Designing a minibinder against H/ACA ribonucleoprotein complex subunit 2

Target sequence: MTKEKKPKMSLGEEADQSVIEPSDQPQPSYEERCKFLNPIAAPLAGRKLTKKIYKLIKKSAKQPKFWSGLKDVQKRLRLETTGLVIFAGDVLPIDIYSHLPAVCEDRDIPYCYVPSKDDLGTAMGVKRSVICVFIGLNDGLQEAYDEVASEIGSLPKTFE

Starting binder, 63 residues: LEEARRAFKKHLSGSFFPKMYYYFLRAYERRSERLFRYLLRFFRAMGYYEIYEEVRRVFRELQ

Predicted structure:
Amino acid sequence: MTKEKKPKMSLGEEADQSVIEPSDQPQPSYEERCKFLNPIAAPLAGRKLTKKIYKLIKKSAKQPKFWSGLKDVQKRLRLETTGLVIFAGDVLPIDIYSHLPAVCEDRDIPYCYVPSKDDLGTAMGVKRSVICVFIGLNDGLQEAYDEVASEIGSLPKTFE
Amino acid sequence: LEEARRAFKKHLSGSFFPKMYYYFLRAYERRSERLFRYLLRFFRAMGYYEIYEEVRRVFRELQ
């Protein structure tokens, strides 16, 4: 079953439009965000997966099975809750969270990084940066959750 | 293992030492390739080369 369409235009489409910009500053590109990644920010979601993750987060943040921040994510991992974890790749110092990917590896929980903690906050609809989130499976979001979880599992392991 | 423990303690401070050393011991006890590879990537990326070499030595002995 092949639903993959590879449009040749790699777009960046854009956009345009006379849409009003609430900010006078341009939004950083995915590549510009990636300049600030810390050394352990892998596996890193590519541009397309990052957009899917933000969309899933935006929907999941309104649902009961969604947790954000170090304390709550660590608690969910300790309670062995089913889900997936997204870390921001530009968080410093790394000592504050770097054991959490180890927990994910130990318990085979899907996880990856997105480039920016500010963008994670924006995806959740808050005005602060967000270091990490735990996304559970919420009613009505099965398809989007499964797609993201599958793509995270396909990311390169990078340590051969 | 005692050489690895000394390297961890020498270079990791505060609560970071027991957190990371716990996952090294867990990788050893469970023979977890996934966890060893995360630790190797982490310590190499962060420049903890003495710890990296000790973890790598232990991982190779188990393979």

The site on H/ACA ribonucleoprotein complex subunit 2 centers on a helical stretch from Ile94 to Asp106, flanked by loop residues including Pro39, Ile40, Asp108 and Lys157 to Glu160. The binder faces it with helices 2 and 3. All structures and binding outcomes here are computed rather than measured. Each mutant is made from, and compared with, the best design so far, called the reference.

1. Does Y23N make the binder–target association less stable? Yes, it is predicted to be far less stable. In binder helix 2, Tyr23 rests against the target's Ala102 and Val103, whereas the asparagine mutant has no reliable docked position. A small polar side chain probably cannot cover this nonpolar patch as the ring does. The starting design remains the reference.

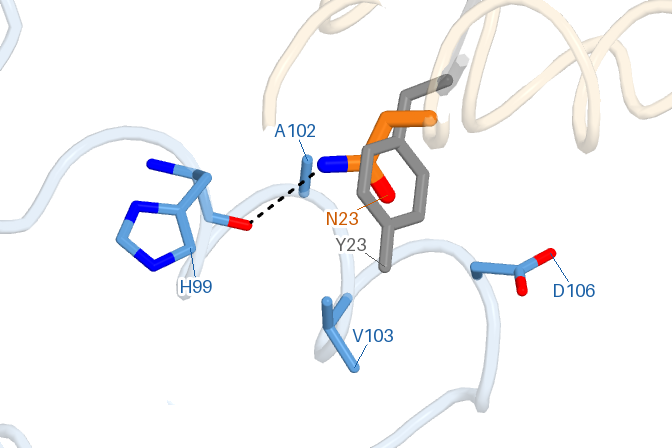
Y23N near target His99, Ala102, Val103 and Asp106, with the old side chain gray, the new one orange and target residues blue. Here and below, any dashes link polar atoms that lie close in one sampled model; the text goes by what most predictions agree on, which may be fewer bonds.

2. Is binding preserved in the R30K mutant? It is predicted to be preserved and improved. Arg30, in binder helix 2, forms a salt bridge with target Asp106. Lysine keeps it and adds a hydrogen bond to that residue's backbone, suggesting that the slimmer cation fits better. Binder Met20 also gains contact with target Ser98. This mutant becomes the reference.

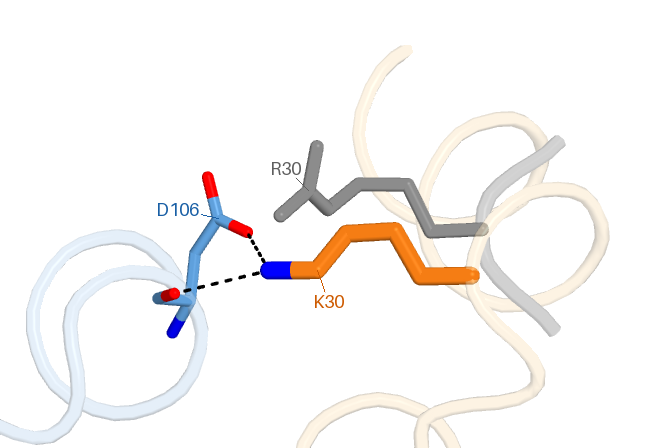
R30K beside target Asp106.

3. What happens to binding with K19R + F42L? Predicted binding stays put. In binder helix 2, Arg19 adds a hydrogen bond to the lysine's contact with target His99. In helix 3, the smaller Leu42 still meets target Ser98 but no longer Ile40. Binder Arg41 gains backbone hydrogen bonds to the target, while other contacts disappear, so gains and losses may cancel. Neither mutation is kept.

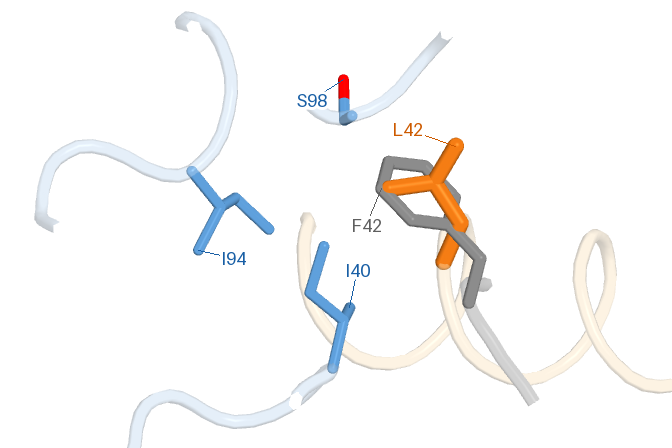
F42L with target Ile40, Ile94 and Ser98.

4. Does M20F make the association less stable? Yes, modelled stability falls. Methionine and phenylalanine at this helix 2 position both lie against target Ser98 and His99, so the contacts do not explain the decline. The reference keeps Met20.

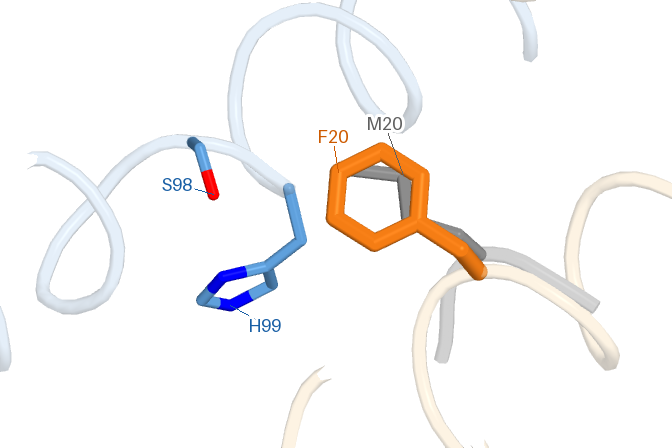
M20F next to target Ser98 and His99.

5. Is binding preserved in the R26Y mutant? No, predicted binding is greatly reduced. Arg26, in binder helix 2, forms a salt bridge with target Asp106. Tyrosine still touches and hydrogen bonds to the aspartate but cannot balance its charge, the likely cause of the drop. The binder also loses Lys30's backbone hydrogen bond to Asp106 and Arg34's salt bridge to target Glu105. Arg26 stays.

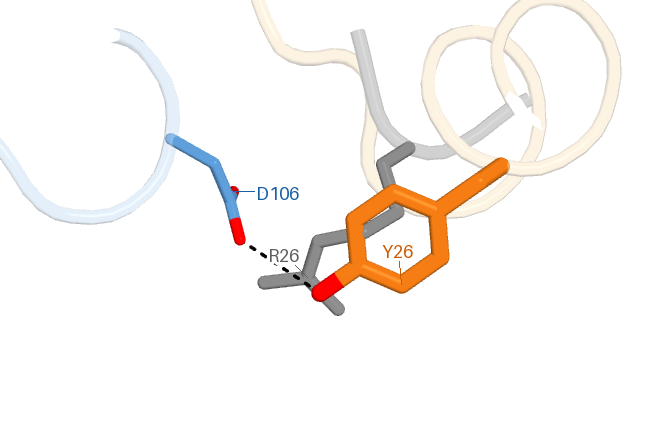
R26Y beside target Asp106.

6. What follows from introducing F16L + K19G? Binding is expected to decrease. In binder helix 2, Phe16 lies against target Asp95, but leucine only grazes Asp95 and Ser98. Glycine gives up Lys19's contact with target His99, and binder Met20 loses hold of Ser98 and His99. Less buried surface and glycine's tendency to loosen helices could both contribute. The pair is discarded.

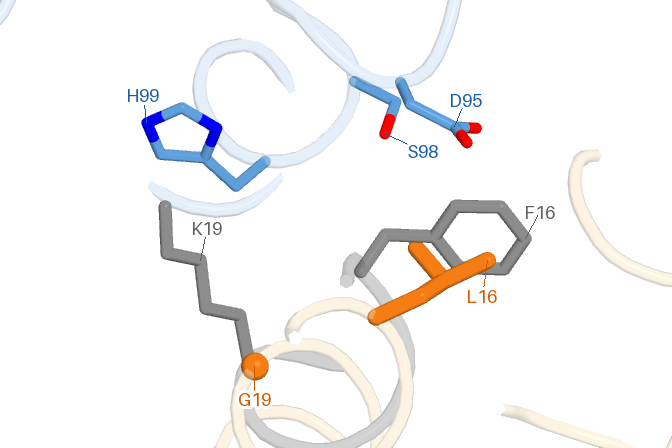
F16L + K19G with target Asp95, Ser98 and His99.

7. Does S32K + F42L make the association less stable? No, it is predicted to become more stable. Ser32, in a binder loop, has no lasting target contact, whereas lysine reaches target Asp106, hydrogen bonds to its backbone and forms a salt bridge with Asp108. Leu42 again retains target Ser98 and lets go of Ile40. The binder shifts, and its Lys30 loses the backbone hydrogen bond. A new cation at this acidic patch is a plausible benefit, though neither mutation is tested alone. Both enter the reference.

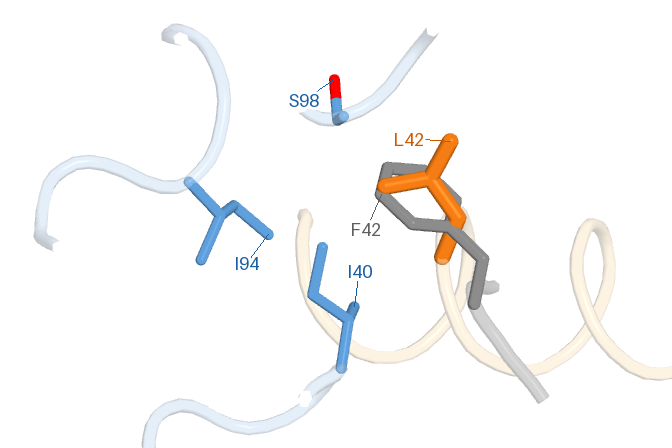
F42L among target Ile40, Ile94 and Ser98.

8. Is binding preserved in the K19R mutant? Yes, it is essentially preserved in the prediction. Binder Arg19 lies against target His99 as lysine does and adds a hydrogen bond, to no clear advantage. Either long, basic side chain seems to serve, and Lys19 stays.

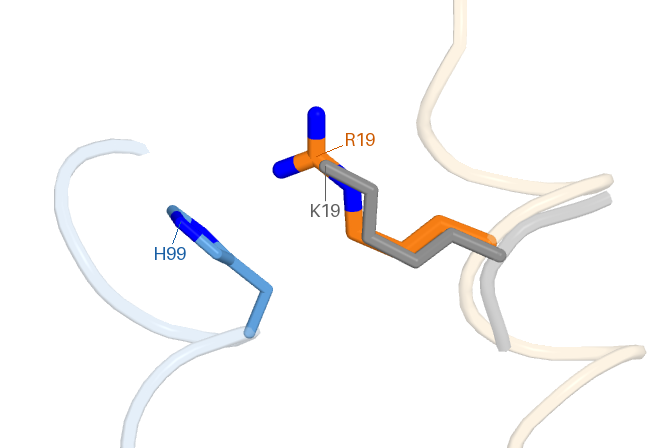
K19R next to target His99.

9. What happens to binding with F16K + M20F? Predicted binding increases. Binder Phe16 by now only brushes target Ser98, while lysine forms a salt bridge with Asp95. Binder Phe20 covers target Ser98 and His99, where methionine meets only His99. M20F alone was unfavorable in an earlier reference, so the gain may come from the new charge pair, or the ring may suit its changed surroundings. Both mutations are carried forward.

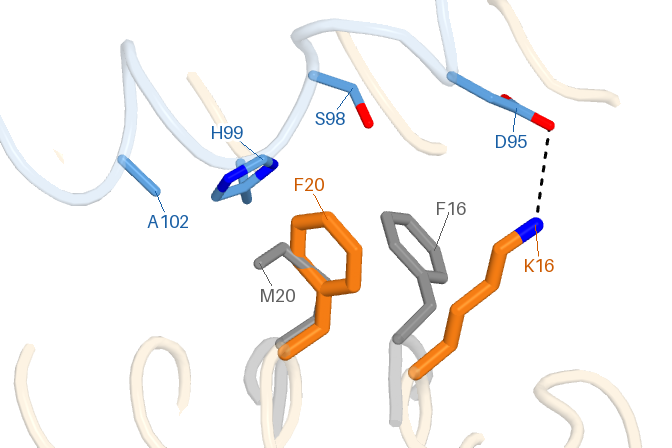
F16K + M20F with target Asp95, Ser98, His99 and Ala102.

10. Does K10R + R56Y make the association less stable? No, computed stability is about the same. These positions, in binder helices 1 and 4, make no persistent target contact before or after. A salt bridge from binder Arg44 to target Glu160 disappears at no evident cost. The reference is unchanged.

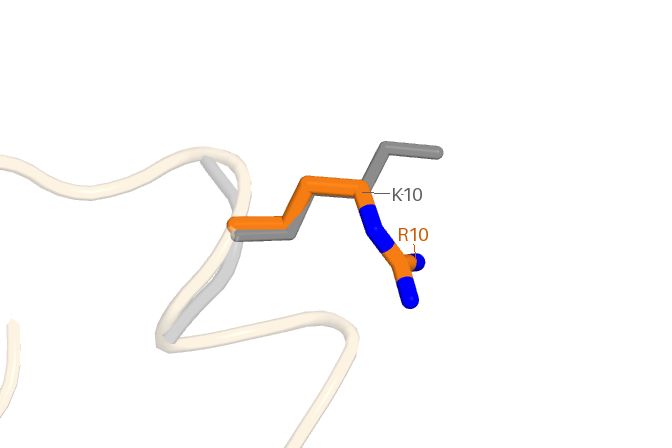
K10R, with no target residue close enough to be drawn.

11. Is binding preserved in the Y23M + K32R mutant? No, it is predicted to fall sharply. Binder Tyr23 spans target Ala102, Val103 and Asp106, but methionine keeps only Ala102 and reaches His99 instead. Binder Arg32 extends the lysine's hold on target Asp106, with salt bridges to Asp106 and Asp108 and a hydrogen bond to the Glu105 backbone. Losing the ring may outweigh these bonds, consistent with Y23N, although arginine could share the blame. Both are dropped.

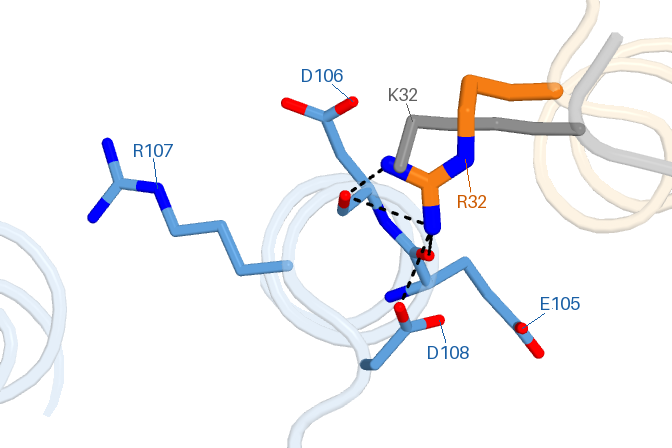
K32R with target Glu105, Asp106, Arg107 and Asp108.

12. What does introducing K19R + Y52A do to binding? The prediction shows little change. Binder Arg19 touches target His99 just as lysine does, and position 52, in helix 4, has no regular target contact as tyrosine or alanine. With the interface so similar, the reference stands.

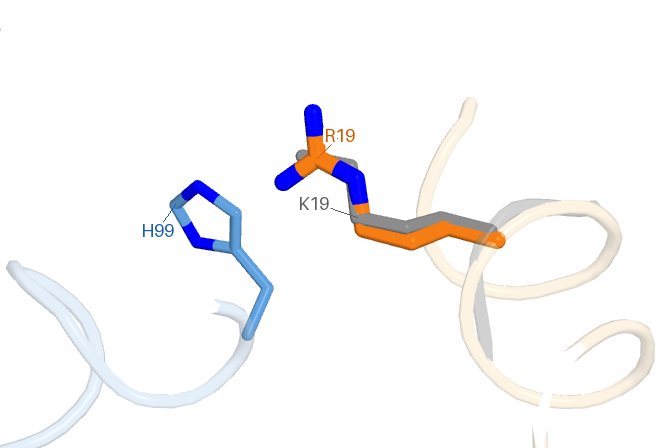
K19R beside target His99.

13. Does A45L make the association less stable? Yes, it is expected to be less stable. Ala45, in binder helix 3, sits against target Pro39, and leucine finds no additional partner, so its bulk may crowd the loop. The bridge from binder Arg44 to target Glu160 also goes, but its loss was tolerated in mutant 10. Ala45 is retained.

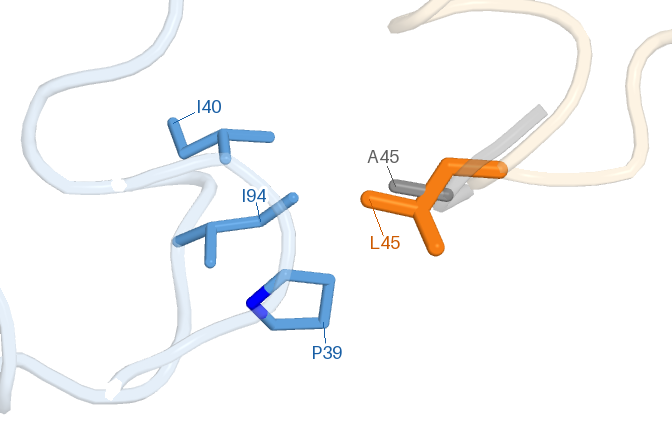
A45L near target Pro39, Ile40 and Ile94.

14. Is binding preserved when K19R is made alone in the present reference? Yes, modelled binding is essentially preserved. Binder Arg19 keeps the lysine's contact with target His99, and the bridge from binder Arg44 to target Glu160 again proves dispensable in the model. Lys19 remains.

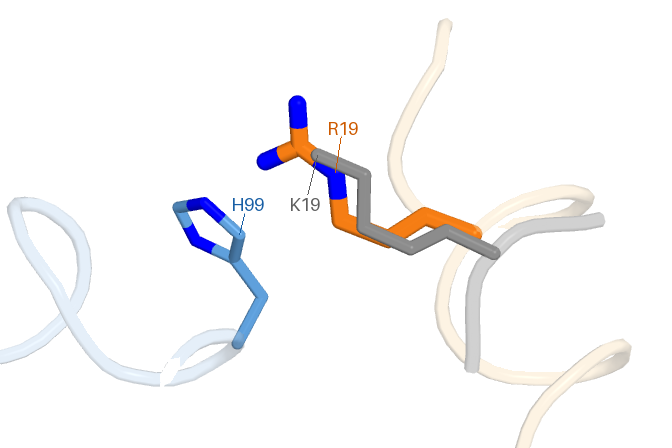
K19R alongside target His99.

15. What happens to binding with R34I + L35I? Predicted binding decreases. In binder helix 3, Ile34 still touches target Glu105 and Lys157 and adds Phe159, but it lacks arginine's salt bridge to Glu105. Ile35 keeps target Glu105 and Asp106 but loses leucine's contact with Ala102. Binder Lys32 also slips from Asp106 to the Glu105 backbone. Lost charge pairing and the poorer fit of β-branched residues are both plausible causes. Neither mutation is adopted.

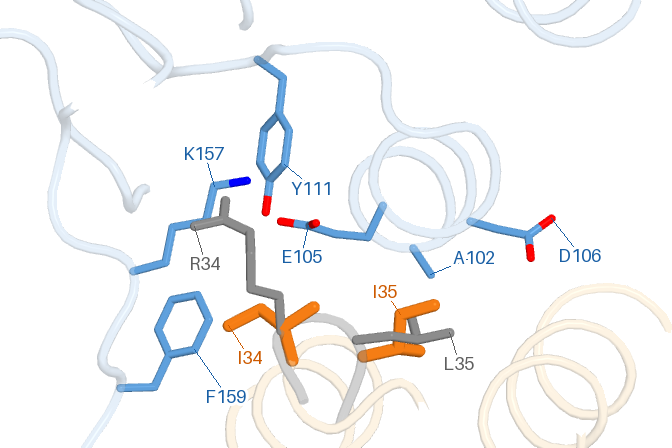
R34I + L35I with target Ala102, Glu105, Asp106, Tyr111, Lys157 and Phe159.

16. Does R26D + R41Y make the association less stable? Yes, far less stable in the prediction, which yields no trustworthy binding position. In the reference, binder Arg26 pairs with target Asp106, and Arg41, in helix 3, hydrogen bonds to the backbone of target Pro39. Aspartate at 26 would probably repel Asp106, in keeping with the cost of removing the positive charge in R26Y. The share due to Tyr41 is unknown. Both arginines stay.

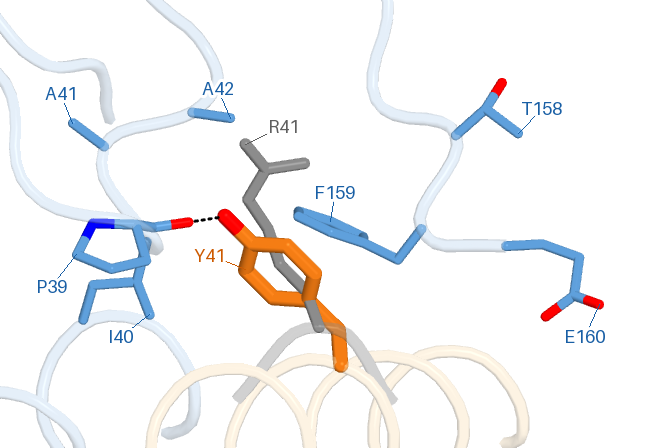
R41Y near target Pro39, Ile40, Ala41, Ala42, Thr158, Phe159 and Glu160.

17. Is binding preserved in the L42F + A45T mutant? No, computed binding is reduced. Binder Phe42 touches target Ser98 as leucine does, without regaining Ile40, and binder Thr45 meets target Pro39 as alanine does. Nearby, binder Arg41 loses its hydrogen bond to Pro39. Crowding at position 45 would agree with A45L, but the phenylalanine may also contribute. The reference is unchanged.

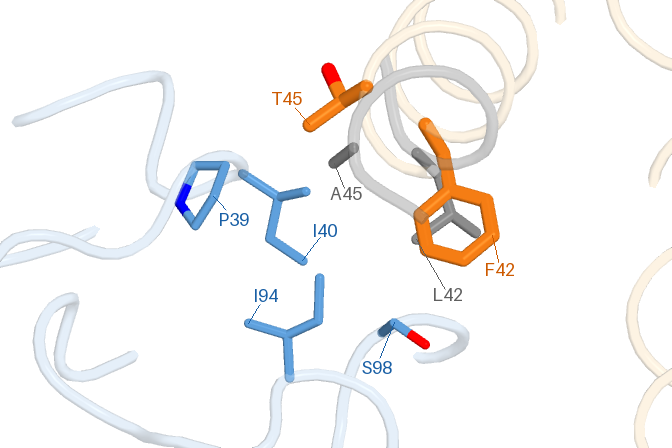
L42F + A45T with target Pro39, Ile40, Ile94 and Ser98.

18. What follows from introducing K19R + M46K? Binding is expected to stay put. Binder Arg19 maintains the contact with target His99. In helix 3, Met46 only skims target Ile94 and Asp95, while lysine rests on Ile94 and forms a salt bridge with Asp95. That bridge may add little because binder Lys16 already pairs with Asp95. Neither mutation is kept.

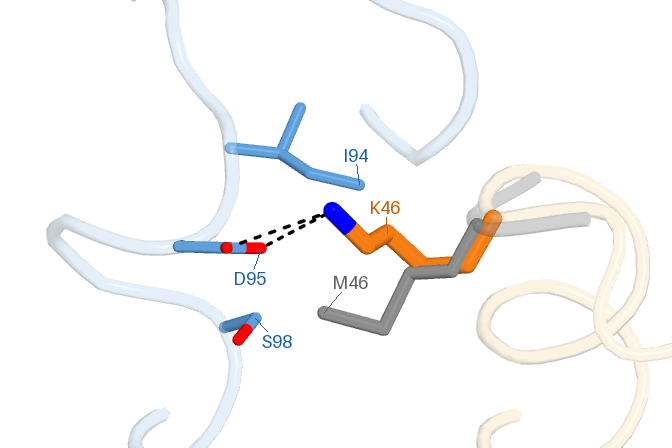
M46K with target Ile94, Asp95 and Ser98.

19. Does Y22K + K32R make the association less stable? Yes, predicted stability declines. Tyr22, in binder helix 2, has a glancing contact with target Asp106 that lysine loses. Binder Arg32 keeps the hydrogen bond to the Asp106 backbone and gains a salt bridge with target Asp108, but no longer sits snugly against Asp106. Both mutants containing K32R fare worse, yet each has a second mutation, so the cause is unresolved. The pair is discarded.

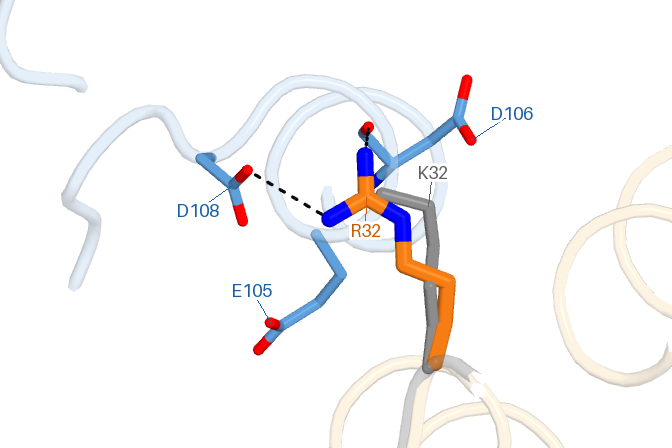
K32R near target Glu105, Asp106 and Asp108.

The best design is mutant 9, carrying F16K + M20F + R30K + S32K + F42L. It is predicted to bind far better than the starting design, and its interface is modelled with confidence.

Final sequence: LEEARRAFKKHLSGSKFPKFYYYFLRAYEKRKERLFRYLLRLFRAMGYYEIYEEVRRVFRELQ

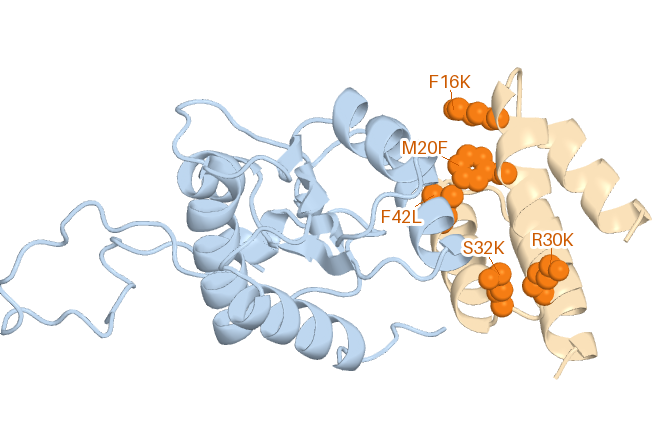
The final complex, with the target pale blue, the binder pale orange and side chains that differ from the start as orange spheres.

What does this target want from a binder? The predictions favor positive charge facing its acidic residues, most clearly binder Arg26 at target Asp106. The best design also places Lys32 at the Asp106 backbone, Arg34 at Glu105 and Lys16 at Asp95, though these are never tested singly. Lysine is preferred to arginine at binder position 30, although its contacts do not persist in the final model, and either serves at 19.

Between the charges, the predictions favor close packing: binder Tyr23 over target Ala102 and Val103, Leu35 at Ala102, and a small Ala45 against Pro39. Binder Phe20 and Leu42 sit at target Ser98, but each is favored only alongside another mutation. Binder Tyr38, never varied, lies on target Pro101 and Ala102 and hydrogen bonds to the Ser98 backbone.

The models argue against neutral or acidic residues at binder position 26, losing the ring at 23 and adding bulk at 45. Trimming 16 and 19 together, or placing isoleucines at 34 and 35, is also unfavorable. Extra hydrogen bonds and salt bridges do not by themselves guarantee better predicted binding.